The starting design is a 65-residue minibinder that lays two helices, and the loop between them, against the tellurite resistance protein TerB from Bacteroidota. Structures are modelled, and whether a mutation strengthens, weakens or maintains binding is assessed by computation, not measurement.

The target sequence, possibly one domain of the protein: MQTTVLDHELKTHFLNLYFLALSDTQIDTQELEMLFKLGQERGIQKEEIEQIILQPDSTKFTIPQDTVTKIEYLYDYVTMILADGKVDEHEHLTLKKFCLKFGFDERNVPAIMQFLIEEAMNGTDKREIIEQVKQTL

The starting binder: GMSFKEEAREEARAMIEEFGLSPKAAKQFVRHRYYILKRRGDDLVKNMSEDDLEDIVDEVIEELQ

Structure prediction before any mutation:
Amino acid sequence: MQTTVLDHELKTHFLNLYFLALSDTQIDTQELEMLFKLGQERGIQKEEIEQIILQPDSTKFTIPQDTVTKIEYLYDYVTMILADGKVDEHEHLTLKKFCLKFGFDERNVPAIMQFLIEEAMNGTDKREIIEQVKQTL
Amino acid sequence: GMSFKEEAREEARAMIEEFGLSPKAAKQFVRHRYYILKRRGDDLVKNMSEDDLEDIVDEVIEELQ
Repeated sequence: MQTTVLDHELKTHFLNLYFLALSDTQIDTQELEMLFKLGQERGIQKEEIEQIILQPDSTKFTIPQDTVTKIEYLYDYVTMILADGKVDEHEHLTLKKFCLKFGFDERNVPAIMQFLIEEAMNGTDKREIIEQVKQTL
Repeated sequence: GMSFKEEAREEARAMIEEFGLSPKAAKQFVRHRYYILKRRGDDLVKNMSEDDLEDIVDEVIEELQ
């Protein structure tokens, strides 16, 4: 397994995931284990994720610039939110905030969110999402 | 240096400013810091009981609201 370099953009992504885990209705259960598992899938050491949690203010909050990367990250957020069921109103607003923070036009945000939520509910592989986005660019 | 409480307050403040954590979520963030540091044997928390932690958690979050 090849270790991924943990730059500011990826650190920001994991802080966003951690925030979503903290905001989940399952806050008192296994939120850190889920975060560590997602890091492991990317070759990121548990200790690196722990350091992000210990010193979040050292992270330069960095927005991805590439549209494909933006959609990949947003899909991770939707997938985490749906792990315990439907997207409630609070989670929907949080996803909207992420879309706007990533620089998507407010007029496009409802369609982007609908697409990602529907695909996540259907269990679509993230790689298929990425390919679909590349074809429309 | 800074005590565990002082560091937790600064880091929780940063998280609240960036993400708008609820009081429940902010408390859990402070608890995660304690357990990570405790597992690592960090001097900041080595003499701190879980009862001490819960008092600090409540104080930090009350101070940040």

On the binder's first helix, Glu11 and Met15 lie against target Pro56, Glu18 pairs with target Lys101, and Phe19 sits among target Leu15, Asn16, Phe19 and Phe61. Binder Leu21, in the loop, touches target Phe19 and Leu22. The second helix brings Phe29 and His32 to target Tyr18, runs past target Leu54 with Arg33, Ile36 and Leu37, and presents Arg39 and Arg40 to target Glu50. Each round mutates the working design, the best one so far, and is compared with it.

Round 1 tries Phe19Lys, and predicted affinity decreases sharply. The binder's phenylalanine fills a largely nonpolar patch formed by target Leu15, Asn16, Phe19 and Phe61, whereas lysine reaches only target Phe19. Nearby, binder Glu18 loses touch with target Phe61. A slender, charged side chain is probably a poor substitute for a broad ring here, and the starting design stays in place.

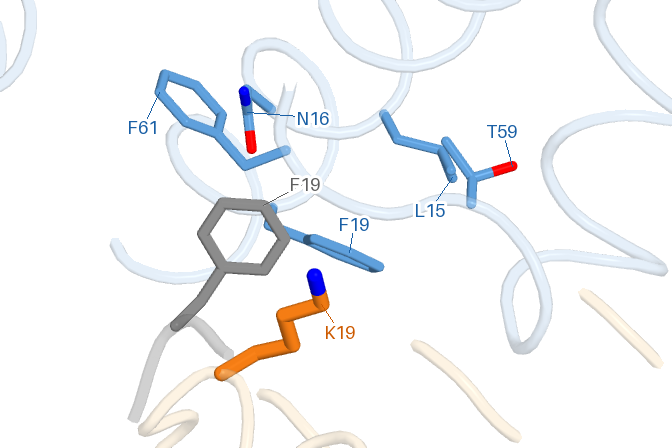
Phe19Lys, with the old side chain in gray, the new one in orange, and target residues including Leu15, Asn16, Phe19 and Phe61 in blue. These views use one predicted model apiece and draw its polar contacts as dashes; a bond that most other predictions lack is treated as absent in the text.

Lys24Phe, in round 2, is computed to be strongly unfavorable. This lysine, near the start of the binder's second helix, has no stable contact with the target in the starting design, yet with phenylalanine the complex can no longer be modelled reliably. The contacts do not explain the loss.

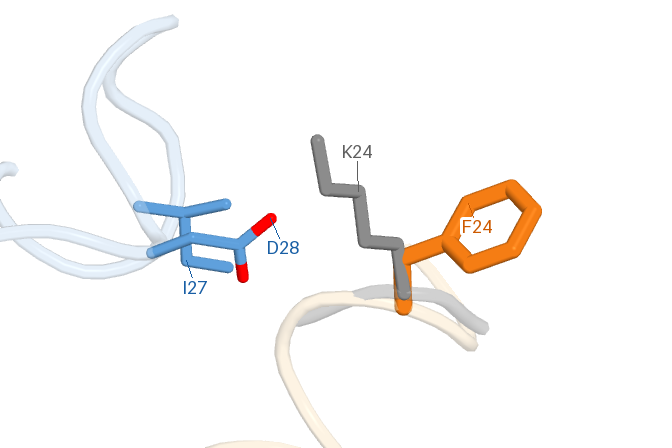
Lys24Phe, overlaid on the earlier design's pose, near target Ile27 and Asp28.

Round 3 makes Leu37Ala, with a large decrease in predicted affinity. The leucine rests against target Leu54, and alanine makes no lasting contact. The binder shifts, and even its first helix is affected, with binder Phe19 leaving target Leu15. This suggests that the leucine-to-leucine contact helps seat the whole binder.

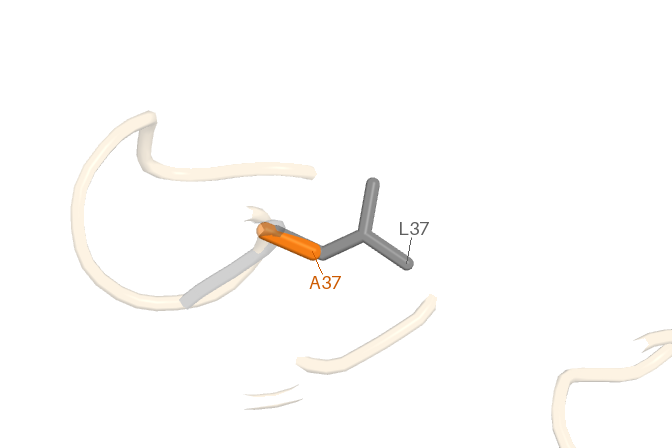
Leu37Ala, with the old binder overlaid on the new pose and no target residue near enough to draw.

With Phe19Asp in round 4, predicted affinity falls steeply. The ring's contacts around target Leu15 and Phe61 give way to a model with no dependable placement of the binder. Both charges have now fared badly at this position, consistent with a patch that prefers a large hydrophobic side chain.

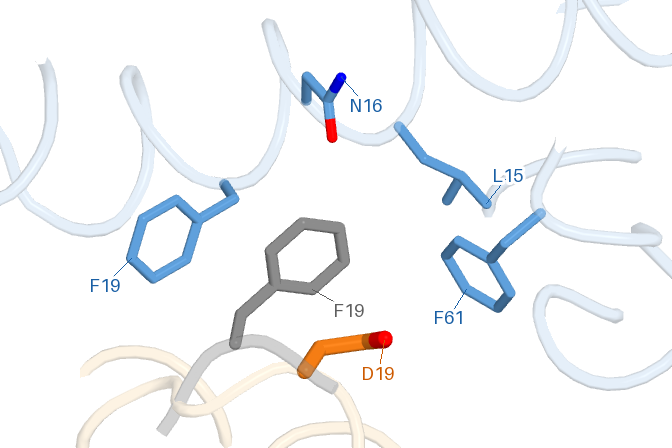
Phe19Asp, overlaid on the earlier design's pose, beside target Leu15, Asn16, Phe19 and Phe61.

Round 5 tests His32Phe, which is computed to be highly unfavorable. The binder's histidine hydrogen-bonds to target Tyr18 and Glu31 while leaning on target Tyr18 and Leu32. Phenylalanine keeps a flat ring but lacks the nitrogens for those bonds, and the binder's position becomes uncertain. A ring alone appears insufficient.

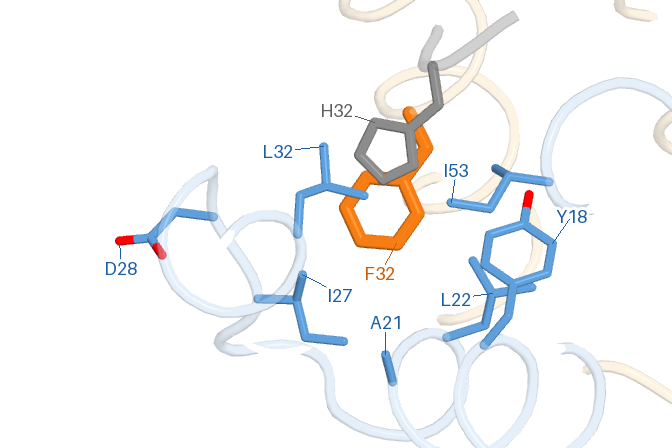
His32Phe among target residues including Tyr18, Leu22, Ile27 and Leu32.

His32Ile follows in round 6, and predicted affinity decreases greatly. Isoleucine is branched and nonpolar, offering neither the flat face nor the hydrogen bonds that histidine brings to target Tyr18. Again no trustworthy pose emerges. After eight residues' worth of helix leading up to it, this position seems to need more than hydrophobic bulk.

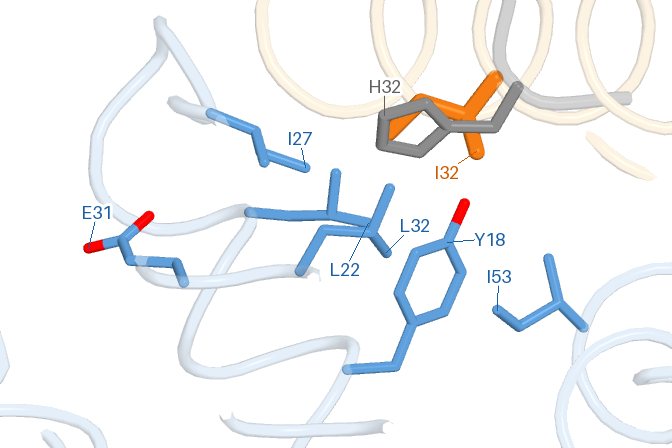
His32Ile near target Tyr18, Ile27, Glu31 and Leu32.

In round 7, Arg39Pro lowers predicted affinity by a wide margin. The arginine forms a salt bridge with target Glu50, despite lying near the similarly charged target Lys46. Proline holds no contact, the binder moves, and binder Phe29 parts from target Pro56. Losing the charge pair is a likely cause, and proline may also distort the helix, since it cannot donate a backbone hydrogen bond.

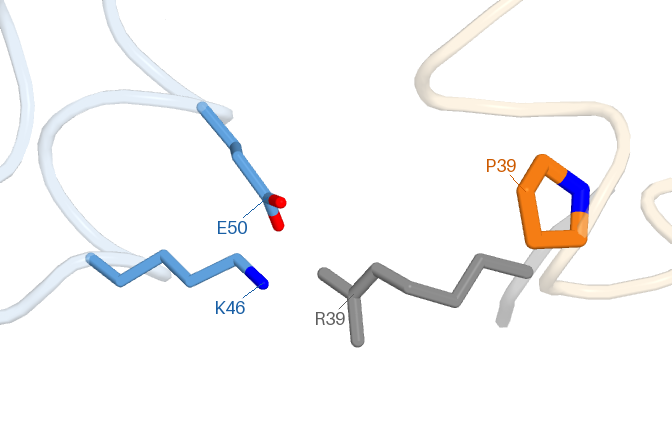
Arg39Pro beside target Lys46 and Glu50.

Round 8 brings Arg33Leu, a change computed to be very unfavorable. Arginine lies along target Leu54 and hydrogen-bonds to its backbone. Leucine cannot make that bond, and it ends up against target Thr29 as the binder adopts a different pose. The backbone bond may help fix where the second helix sits.

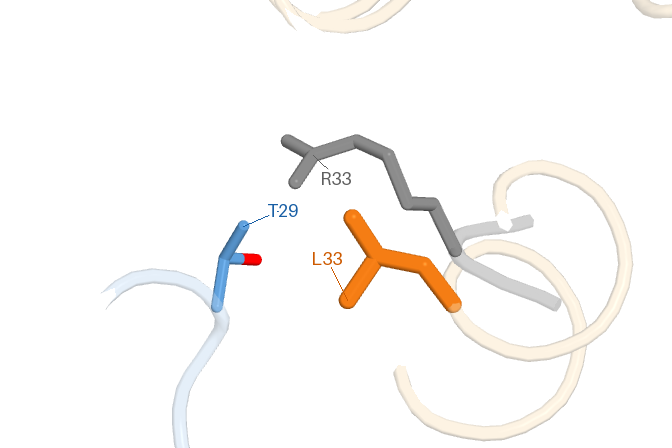
Arg33Leu, with the old binder overlaid on the new pose, next to target Thr29.

Round 9 introduces Ala14Leu, and predicted affinity increases. The alanine, on the binder's first helix, only grazes target Asp57, while leucine extends to target Pro56, Asp57 and Phe61. Some contacts elsewhere lapse, including binder Met15 with target Tyr18 and binder Phe29 with target Ile53. Covering the nonpolar rings of the proline and phenylalanine apparently outweighs those losses. The Ala14Leu variant becomes the working design.

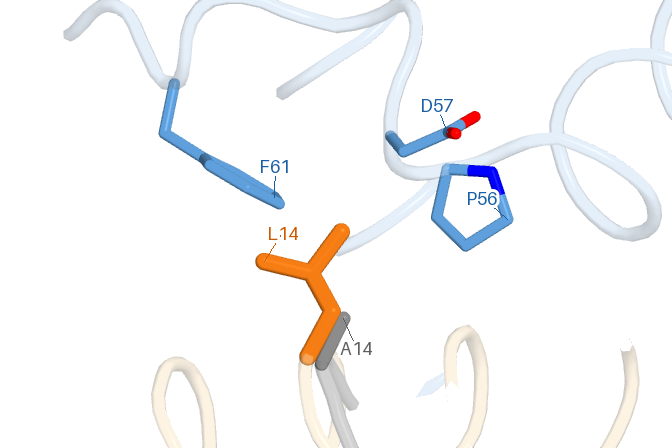
Ala14Leu against target Pro56, Asp57 and Phe61.

His32Glu, in round 10, causes a large drop in predicted affinity. In the working design, the histidine hydrogen-bonds to target Tyr18 and nestles against target Tyr18, Ile27 and Leu32. With glutamate, the model cannot settle on a placement. Glutamate can accept hydrogen bonds, but it puts a negative charge among nonpolar neighbors. Taken with phenylalanine and isoleucine, it suggests that the site favors histidine's combination of a compact ring and polar atoms.

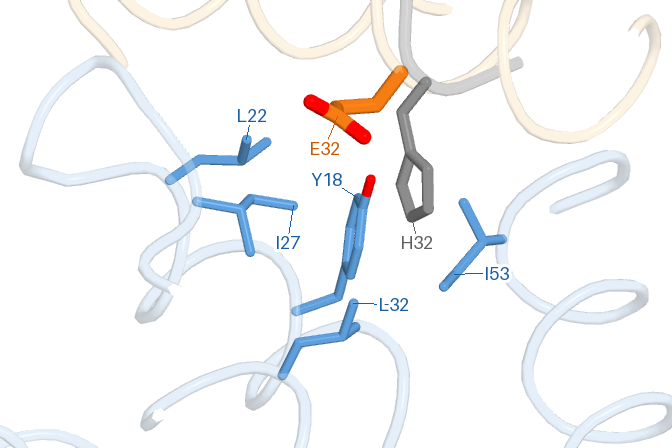
His32Glu among target Tyr18, Leu22, Ile27, Leu32 and Ile53.

Round 11 makes Arg13Glu, which is computed to be favorable. Neither side chain at this position on the first helix keeps a contact with the target, so the contacts cannot account for the gain. An effect on the binder's own helix or overall charge is possible but unproven. The working design now carries Ala14Leu/Arg13Glu.

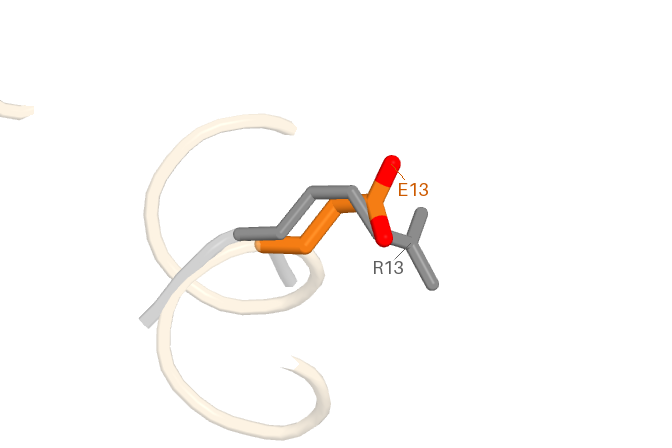
Arg13Glu, with no target residue close enough to be shown.

Predicted affinity decreases markedly with Phe29Asn in round 12. In the working design, the binder's phenylalanine lies against target Tyr18 and Leu22. Asparagine trades this packing for a hydrogen bond to target Tyr18, and binder Glu11 loses its hold on target Asp57. Although binder Ala25 and Ile36 pick up contacts, a small polar group seems unable to replace the ring's nonpolar surface.

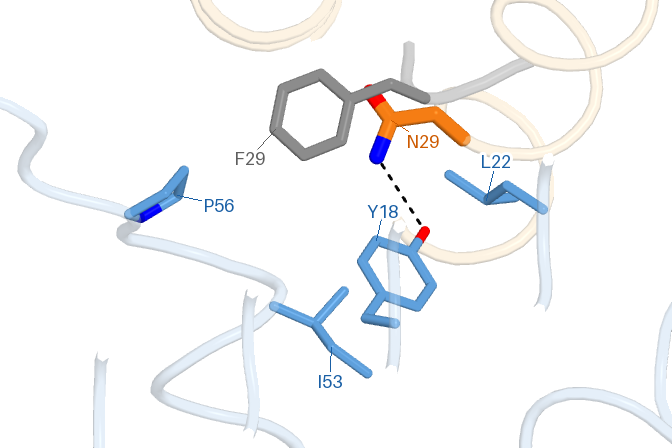
Phe29Asn near target Tyr18, Leu22, Ile53 and Pro56.

Round 13 tries Arg40Tyr, and the computed effect is strongly unfavorable. Here the arginine forms a salt bridge with target Glu50 and a hydrogen bond to the backbone of target Glu47. Tyrosine keeps neither. The binder shifts, and at the far end of the helix, binder Ser22 and Lys24 release target Asp24. The long, positive side chain probably anchors this end to the acidic surface.

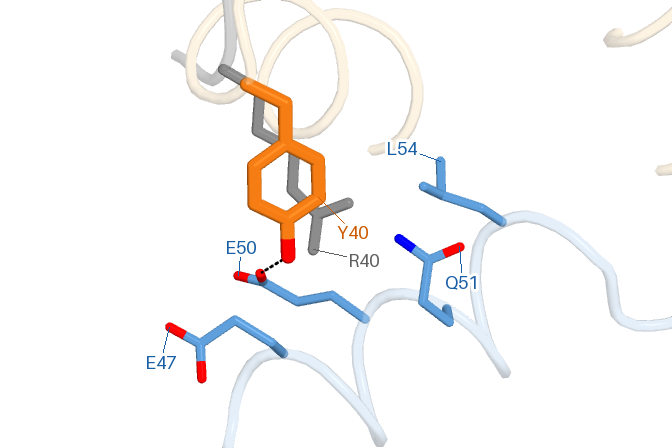
Arg40Tyr beside target Glu47, Glu50, Gln51 and Leu54.

With Arg39His in round 14, predicted affinity decreases. Histidine is shorter than arginine and mostly uncharged at neutral pH, and the salt bridge to target Glu50 disappears. Binder Gln28 changes partners, and the contacts with target Asp24 are lost. Histidine and proline both give up the bridge, which points to it being worthwhile even with target Lys46 nearby. Arginine stays.

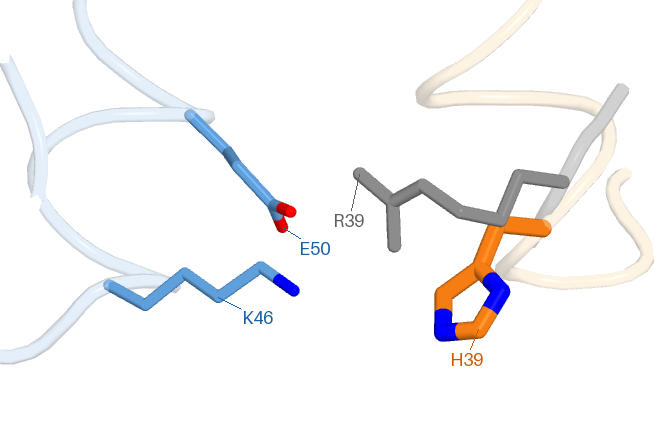
Arg39His near target Lys46 and Glu50.

Gln28Ala, in round 15, is computed to be heavily unfavorable. In the working design, the binder's glutamine hydrogen-bonds to the backbone of target Thr25 and rests against target Thr25 and Gln26. The binder shifts, leaving alanine just brushing target Ile53 and Leu54, and binder Glu11 separates from target Asp57. Glutamine's reach and amide group likely help tether the binder to this target loop.

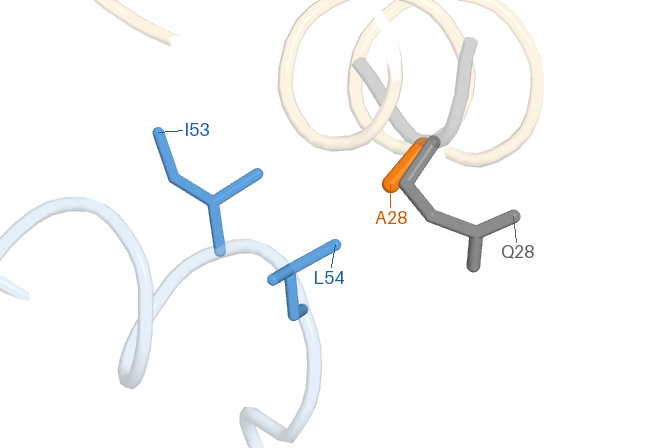
Gln28Ala, with the old binder overlaid on the new pose, near target Ile53 and Leu54.

Round 16 tests Leu21Asp, and predicted affinity falls substantially. From the binder's loop, leucine covers target Phe19 and Leu22. Aspartate makes no persistent contact, and the neighboring binder Ser22 loses its hydrogen bond to target Asp24. A short, charged side chain probably suits this greasy surface poorly, and repulsion from target Asp24 may contribute.

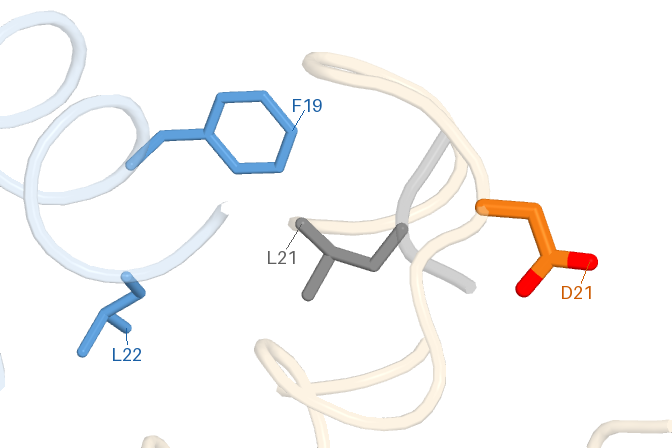
Leu21Asp beside target Phe19 and Leu22.

The best design overall is Ala14Leu/Arg13Glu, with a confidently modelled interface and a predicted affinity far above that of the starting design.

Its sequence: GMSFKEEAREEAELMIEEFGLSPKAAKQFVRHRYYILKRRGDDLVKNMSEDDLEDIVDEVIEELQ

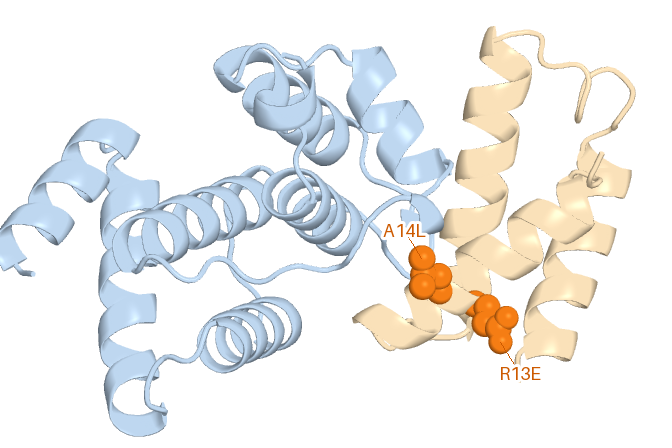
The final complex, with the target in pale blue, the binder in pale orange, and the Arg13Glu/Ala14Leu side chains as orange spheres.

Against this target, the predictions favor a hydrophobic contact surface held in place by specific polar bonds. The nonpolar positions on the binder are Leu14 over target Pro56 and Phe61, Phe19 in the patch around target Leu15 and Phe19, Leu21 and Phe29 by target Leu22, and Leu37 on target Leu54. Each does better with a sizeable hydrophobic side chain than with the small, polar or charged alternatives tried.

Among the binder's polar positions, the predictions favor histidine at 32 for target Tyr18, Gln28 and Arg33 for the backbone of target Thr25 and Leu54, and arginines at 39 and 40 for target Glu50. They also prefer glutamate to arginine at 13 and lysine to phenylalanine at 24, for reasons the contacts leave open. The changes they argue against are putting charge on the nonpolar patches, shortening side chains that already reach the target, placing proline in the second helix, and exchanging hydrogen bonds or salt bridges for hydrophobic bulk.